A binder for this site on a bacterial lipoyl-binding domain-containing protein has to satisfy several kinds of chemistry at once. Methionine, valine, proline and phenylalanine offer nonpolar surface, while a glutamate, a serine and exposed backbone groups need polar partners to replace any water they lose. The binder here is a nanobody of 114 residues. All structures and effects on binding described below are computed, and none has been measured.

Target sequence: MRSTLKMPKVGDAVDEVVISEIQASIGAKITEGQTLFTVETDKTQVEVPAPFAGTVIEILIAVGDDVRTGAPTLVLEV

Starting nanobody: QVQLVETGGGLVQPGGSLRLSCTASGFTFSTKVMTWYRQAPGKQRELVAVIASLYDYTNYTDSVRGRFTISRDNTKNMVYLQMNSLKPEDTAVYYCNVQEGDSWGQGTQVTVSS

Backbone model:
Amino acid sequence: MRSTLKMPKVGDAVDEVVISEIQASIGAKITEGQTLFTVETDKTQVEVPAPFAGTVIEILIAVGDDVRTGAPTLVLEV
Amino acid sequence: QVQLVETGGGLVQPGGSLRLSCTASGFTFSTKVMTWYRQAPGKQRELVAVIASLYDYTNYTDSVRGRFTISRDNTKNMVYLQMNSLKPEDTAVYYCNVQEGDSWGQGTQVTVSS
Repeated sequence: MRSTLKMPKVGDAVDEVVISEIQASIGAKITEGQTLFTVETDKTQVEVPAPFAGTVIEILIAVGDDVRTGAPTLVLEV
Repeated sequence: QVQLVETGGGLVQPGGSLRLSCTASGFTFSTKVMTWYRQAPGKQRELVAVIASLYDYTNYTDSVRGRFTISRDNTKNMVYLQMNSLKPEDTAVYYCNVQEGDSWGQGTQVTVSS
């Protein structure tokens, strides 16, 4: 089962974030709650955790990207 | 010791609906990713749906997307599978489990036949 993970809403007034770091690697086994990437808002940095375990098969974002809430970020094989 | 009890299966015509239930015990349910699998005769058990514990994430295998809905009730330690628009190819024994769990219940038989 492939799961395309979408950018979660990181704050009530935040509709778009900047990717500051990507901790996930293609081919890596990820566990539930493991940090996949870090985003930056105008106020702080927020770590985005994996919602469930899987293997990273595609990364759709790059450091420096502006990414909207709900946009695709990476693909896990679950 | 992990225990999983699946109920709600039955015989239904194509296009029909069933709601499966799973009662879980022997672990901290509210913190675990829960799954539904199915196994047709002579085939490998396949993952059908997954529901996260951390926030509102669900996902489905392509053959059931838009027809099946996984949900959970952490106060009752239950996970559900609402199955709509059932097709003959959905005929299988359905099992719930913790993601990557190795303890299995008896499952519940779903048969879709005209």

Residues are numbered sequentially along each chain, without an antibody numbering scheme. In the starting model, binder V33 in CDR1 lies against target E32 and F52, and framework L47 covers target M1 and V78. CDR2 meets target E32, the region from P49 to F52 and the N-terminal strand. From CDR3, Q99 hydrogen-bonds to the backbone of target A53, and E100 pairs with target K29. Each round applies one or more mutations to the best design so far.

## Round 1: S53->A

The mutation S53->A in CDR2 is predicted to be tolerated, with little change in rank. The serine hydrogen-bonds to target E32, whereas alanine has no hydroxyl and only grazes it. The salt bridge between binder E100 and target K29 also disappears. Neither polar link appears essential, and the starting design is kept.

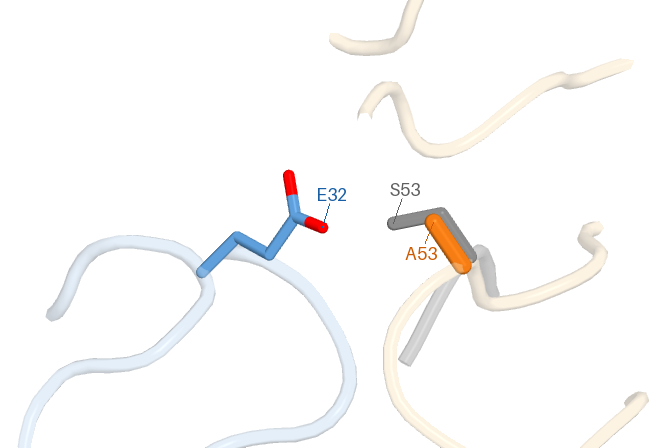
Binder S53->A beside target E32, with the old side chain in gray, the new one in orange and the target in blue. Throughout, dashed lines are the polar contacts of just the one model drawn; only those that persist from model to model count as bonds in the text.

## Round 2: V50->I

Predicted affinity rises with V50->I in CDR2. Both side chains rest against target F52, so the partner is unchanged. Isoleucine keeps the branched, nonpolar character of valine and adds a carbon, which probably fills the space beside the aromatic ring more completely. The mutation is carried forward.

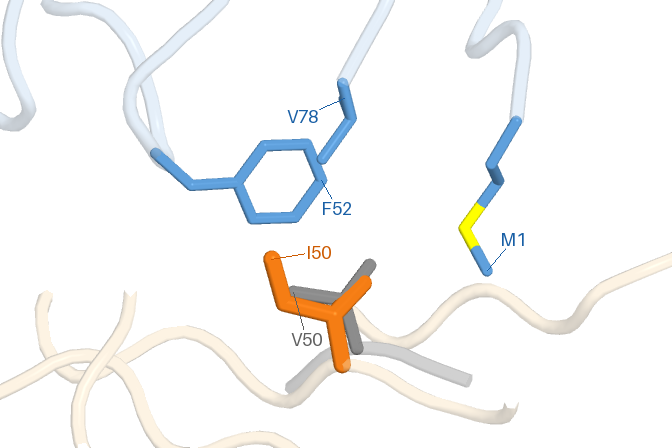
Binder V50->I with target M1, F52 and V78.

## Round 3: L54->R and Y57->L

Together, the CDR2 mutations L54->R and Y57->L rank higher, and both are retained. Binder L54 touches target E32 and P49, while the arginine touches only P49 in this model. Binder Y57 hydrogen-bonds to the backbone of target T4 and lies against L5, P51 and F52, of which the leucine keeps only P51.

Binder S53 also loses its hydrogen bond to target E32, and binder Y55 loses both its bond to the target P49 backbone and its contact with P51. These losses do not explain the improvement, and this round cannot assign it to either mutation.

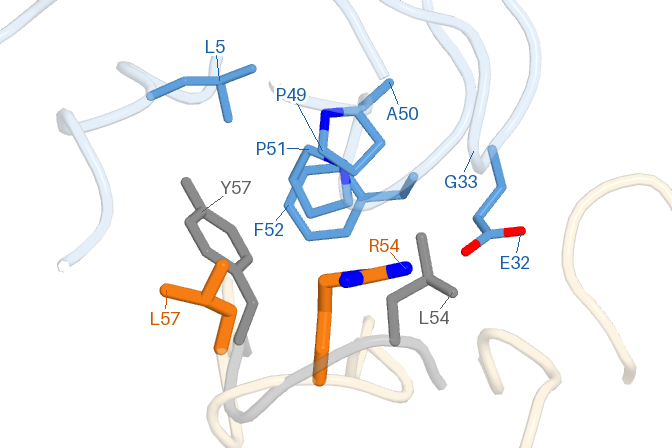
Binder L54->R and Y57->L with target L5, E32, G33 and P49 through F52.

## Round 4: Y55->I

Y55->I in CDR2 is predicted to be advantageous and joins the best design so far. The tyrosine, having lost its earlier partners, now leans on target P8. Isoleucine sits against target P51 instead. A compact aliphatic group may fit beside the proline ring more easily than a long phenolic one in this version of the loop.

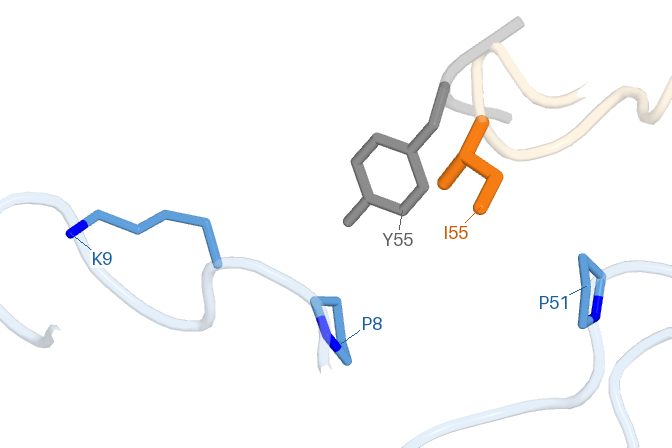
Binder Y55->I with target P8, K9 and P51.

## Round 5: R54->L

The reversion R54->L ranks lower, so arginine stays. In the best design so far, binder R54 lies along target E32 and G33 and forms a salt bridge with E32. Leucine still touches the glutamate but cannot complement its charge, and the return of the hydrogen bond from binder S53 to E32 does not make up the difference. Arginine thus has value of its own in this background, probably through charge pairing.

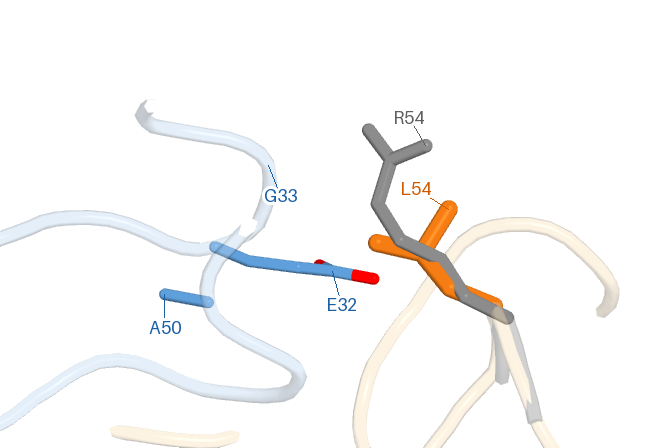
Binder R54->L with target E32, G33 and A50.

## Round 6: Q99->A

With Q99->A in CDR3, predicted affinity falls sharply. Glutamine rests against target A53 and hydrogen-bonds to its backbone. Alanine has neither the reach nor the amide for this, and the variant cannot be placed reliably on the target. The glutamine, which is kept, appears to act as an anchor.

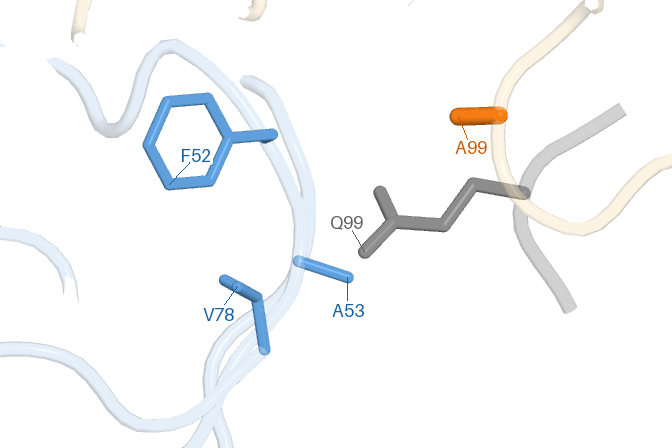
Binder Q99->A with target F52, A53 and V78.

## Round 7: I55->V

I55->V leaves the rank essentially unchanged. Isoleucine lies against target P51, and the shorter valine only brushes it. Close contact here seems to matter little, which suggests that the gain in round 4 may owe something to removing the tyrosine. Isoleucine remains in place.

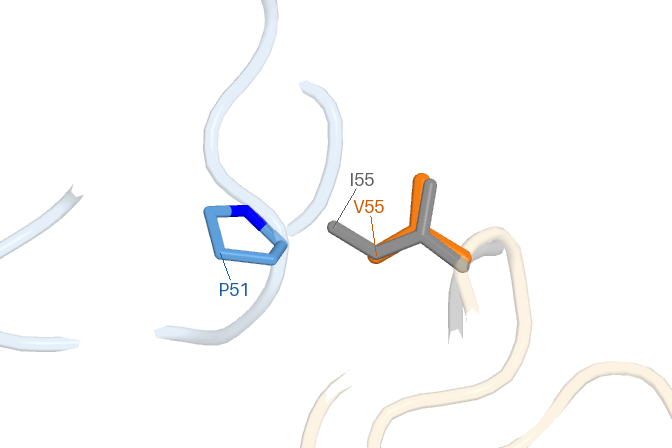
Binder I55->V beside target P51.

## Round 8: N59->D

The design ranks higher with N59->D in CDR2 and becomes the best so far. Asparagine touches target M1 and hydrogen-bonds to S3 and the backbone of R2. Aspartate concentrates on target S3, lying against it and hydrogen-bonding to it, while binder I50 and framework T61 gain contact with target M1.

A carboxylate is a good acceptor for a serine hydroxyl. The benefit may come from that pairing, from the new packing around the methionine, or from both.

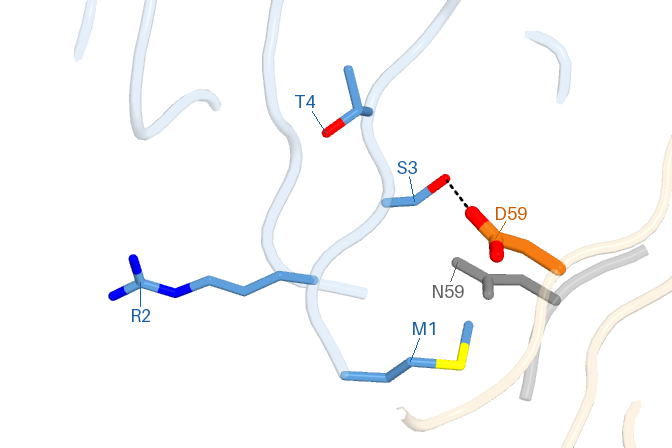
Binder N59->D with target M1, R2, S3 and T4.

## Round 9: L57->I and Q99->R

Combining L57->I with Q99->R is predicted to be severely damaging, and neither is kept. Binder L57 by now spans target P51 and F52, whereas isoleucine reaches only P51. Arginine at binder position 99 settles against target V78, giving up the contact and backbone bond with A53. Round 6 makes the loss of glutamine a plausible cause, although the isoleucine may contribute.

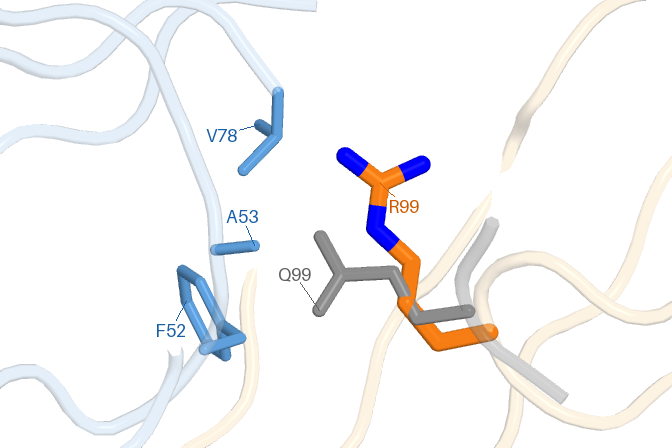
Binder Q99->R with target F52, A53 and V78.

## Round 10: I55->Y and Q99->W

The variant carrying I55->Y and Q99->W ranks far lower and is dropped. Bulky aromatic groups replace both an isoleucine that skims target P51 and the glutamine bonded to target A53. No dependable arrangement of the complex emerges, so the new contacts are unknown. Earlier rounds give grounds to suspect both positions, but their effects cannot be separated here.

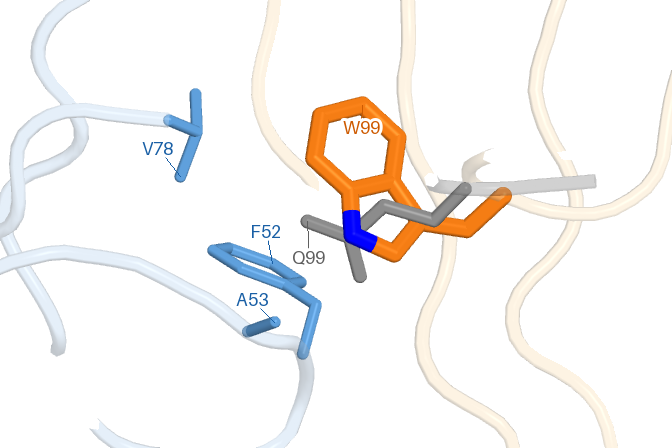
Binder Q99->W with target F52, A53 and V78.

## Round 11: V33->M

Predicted affinity falls steeply on making V33->M in CDR1. Valine fits against target E32 and F52, while the methionine variant has no well-defined position on the target. Both residues are nonpolar, so shape is the likelier issue: a long, flexible chain may not fit where a short, branched one does. Valine is retained.

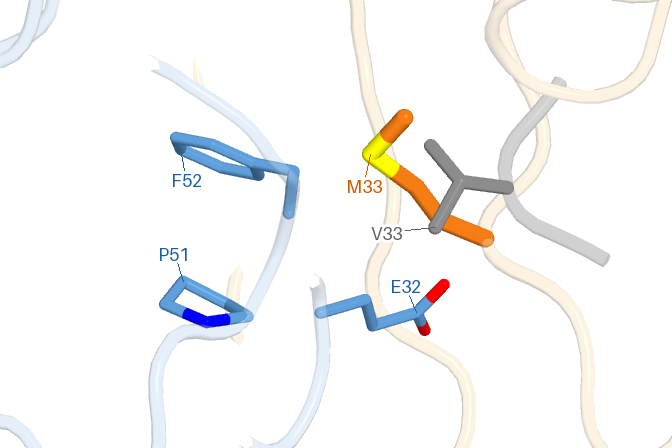
Binder V33->M with target E32, P51 and F52.

## Round 12: A52->I

A52->I in CDR2 ranks far below the best design so far and is set aside. Binder A52 makes only glancing contact with target P51, yet enlarging it leaves the binding geometry uncertain. Isoleucine may crowd the target or disturb the binder's own loop. A light contact does not necessarily mean that there is room to grow.

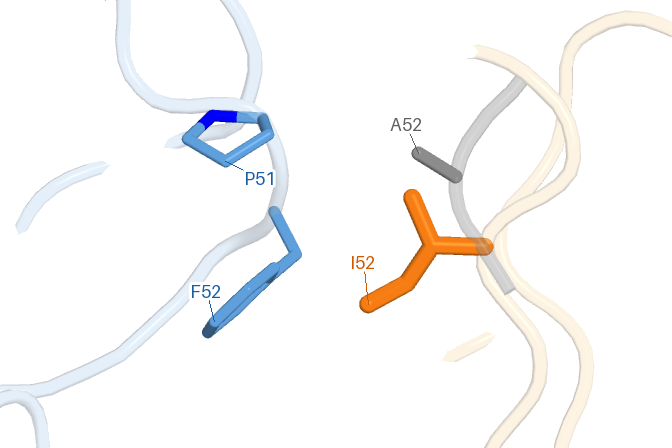
Binder A52->I with target P51 and F52.

## Round 13: D59->T

The mutation D59->T is predicted to be strongly damaging. Threonine touches target M1, S3 and F52 but lacks the hydrogen bond that aspartate makes to S3. Asparagine also makes that bond, which suggests that the position needs a polar group with the reach and geometry those two residues share. Wider packing does not appear to compensate, and aspartate stays.

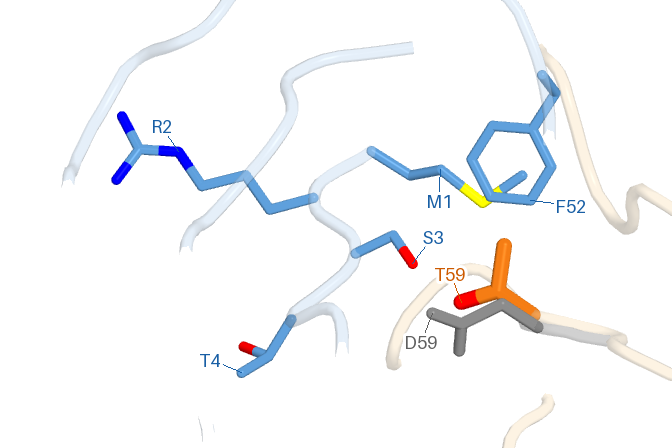
Binder D59->T with target M1 through T4 and F52.

## Round 14: I55->V with D59 present

Tried again now that the binder carries D59, I55->V leaves predicted affinity about level. Isoleucine and valine both merely skim target P51, consistent with a peripheral position that accepts either. The best design so far keeps isoleucine.

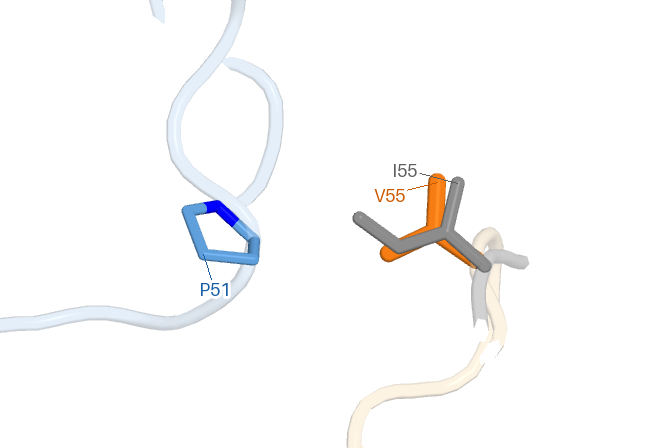
Binder I55->V next to target P51.

## Round 15: D59->I and Q99->L

When D59->I and Q99->L are made together, predicted affinity falls a long way. The original residues hydrogen-bond to target S3 and the A53 backbone, respectively, and hydrocarbon side chains can do neither. The model finds no convincing placement for the variant. Losing both polar attachments is a likely reason, though the share of each is unknown, and both mutations are discarded.

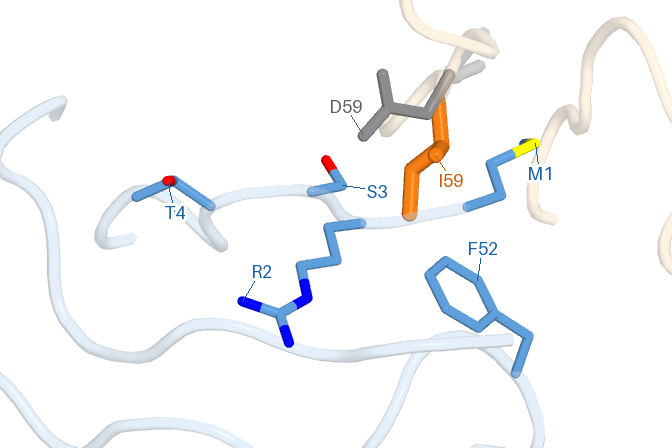
Binder D59->I with target M1 through T4 and F52.

## Round 16: I50->E

With I50->E, the design ranks much lower. Isoleucine lies against the nonpolar side chains of target M1 and F52, and the glutamate variant yields no trustworthy complex. A carboxylate in the same place would probably shed water without finding a compensating partner. Isoleucine is kept.

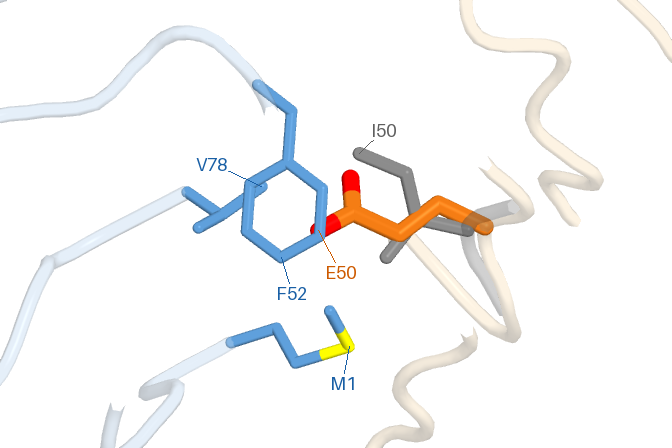
Binder I50->E, laid onto the earlier design's pose, with target M1, F52 and V78.

## Round 17: L57->P

L57->P is predicted to be damaging and is not adopted. Leucine contacts target P51 and F52, while proline retains only P51. Its short ring may be unable to reach the phenylalanine, and its constrained backbone may also alter the shape of CDR2.

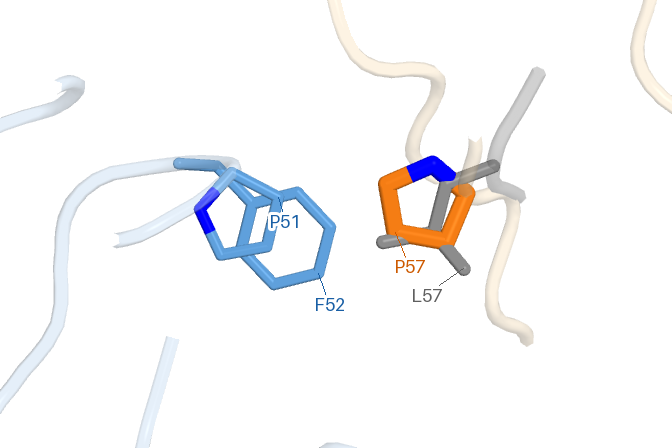
Binder L57->P with target P51 and F52.

## Round 18: D59->F

A large fall in predicted affinity follows D59->F. Phenylalanine cannot reproduce the aspartate's hydrogen bond to target S3, and the variant's position on the target is unresolved. As with threonine, the missing bond is a plausible cause, perhaps compounded here by the bulk of the ring. Aspartate is retained.

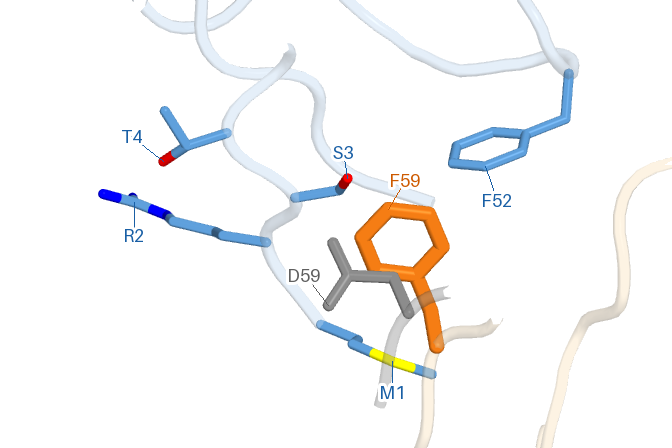
Binder D59->F with target M1 through T4 and F52.

## The final design and the preferences of the site

The best design overall is the one from round 8. It carries V50->I, L54->R, Y55->I, Y57->L and N59->D, ranks far higher than the starting nanobody, and has a confidently predicted interface.

Final nanobody: QVQLVETGGGLVQPGGSLRLSCTASGFTFSTKVMTWYRQAPGKQRELVAIIASRIDLTDYTDSVRGRFTISRDNTKNMVYLQMNSLKPEDTAVYYCNVQEGDSWGQGTQVTVSS

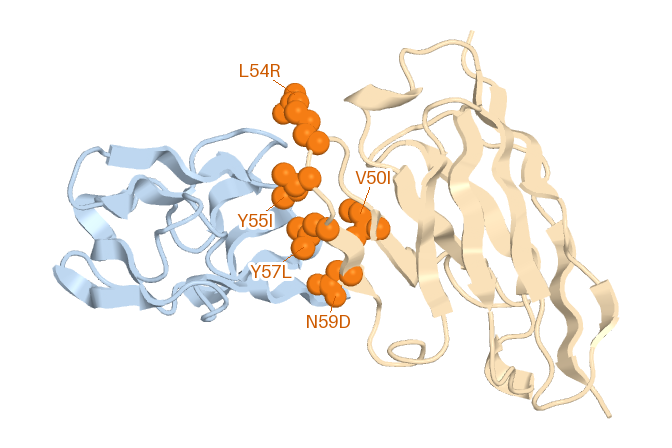
The whole final complex, with the target in pale blue, the binder in pale orange and the side chains that differ from the start as orange spheres.

The predictions favor aliphatic side chains of well-matched size over the target's nonpolar surface. Target F52 is met by binder V33, I50 and L57, with L57 also covering target P51. Target M1 is met by binder L47, I50 and T61, with L47 extending to target V78. Isoleucine is preferred to valine at binder position 50, and leucine to proline at 57, although leucine is never compared with the original tyrosine on its own. The framework contacts are not tested by mutation.

Around this surface, the predictions favor specific polar partners on the binder: arginine at 54 for the charge of target E32, aspartate at 59 for a hydrogen bond to target S3, and glutamine at 99 for the backbone of target A53. Binder position 55 is more permissive, with isoleucine ranking above tyrosine and valine doing about as well as isoleucine. The hydroxyl of binder S53 appears dispensable, at least in the starting design.

The changes to avoid in the binder, according to the predictions, are a longer side chain at 33, added bulk at 52, a negative charge at 50, proline at 57, a return to leucine at 54, and replacements at 59 or 99 that give up the hydrogen bond.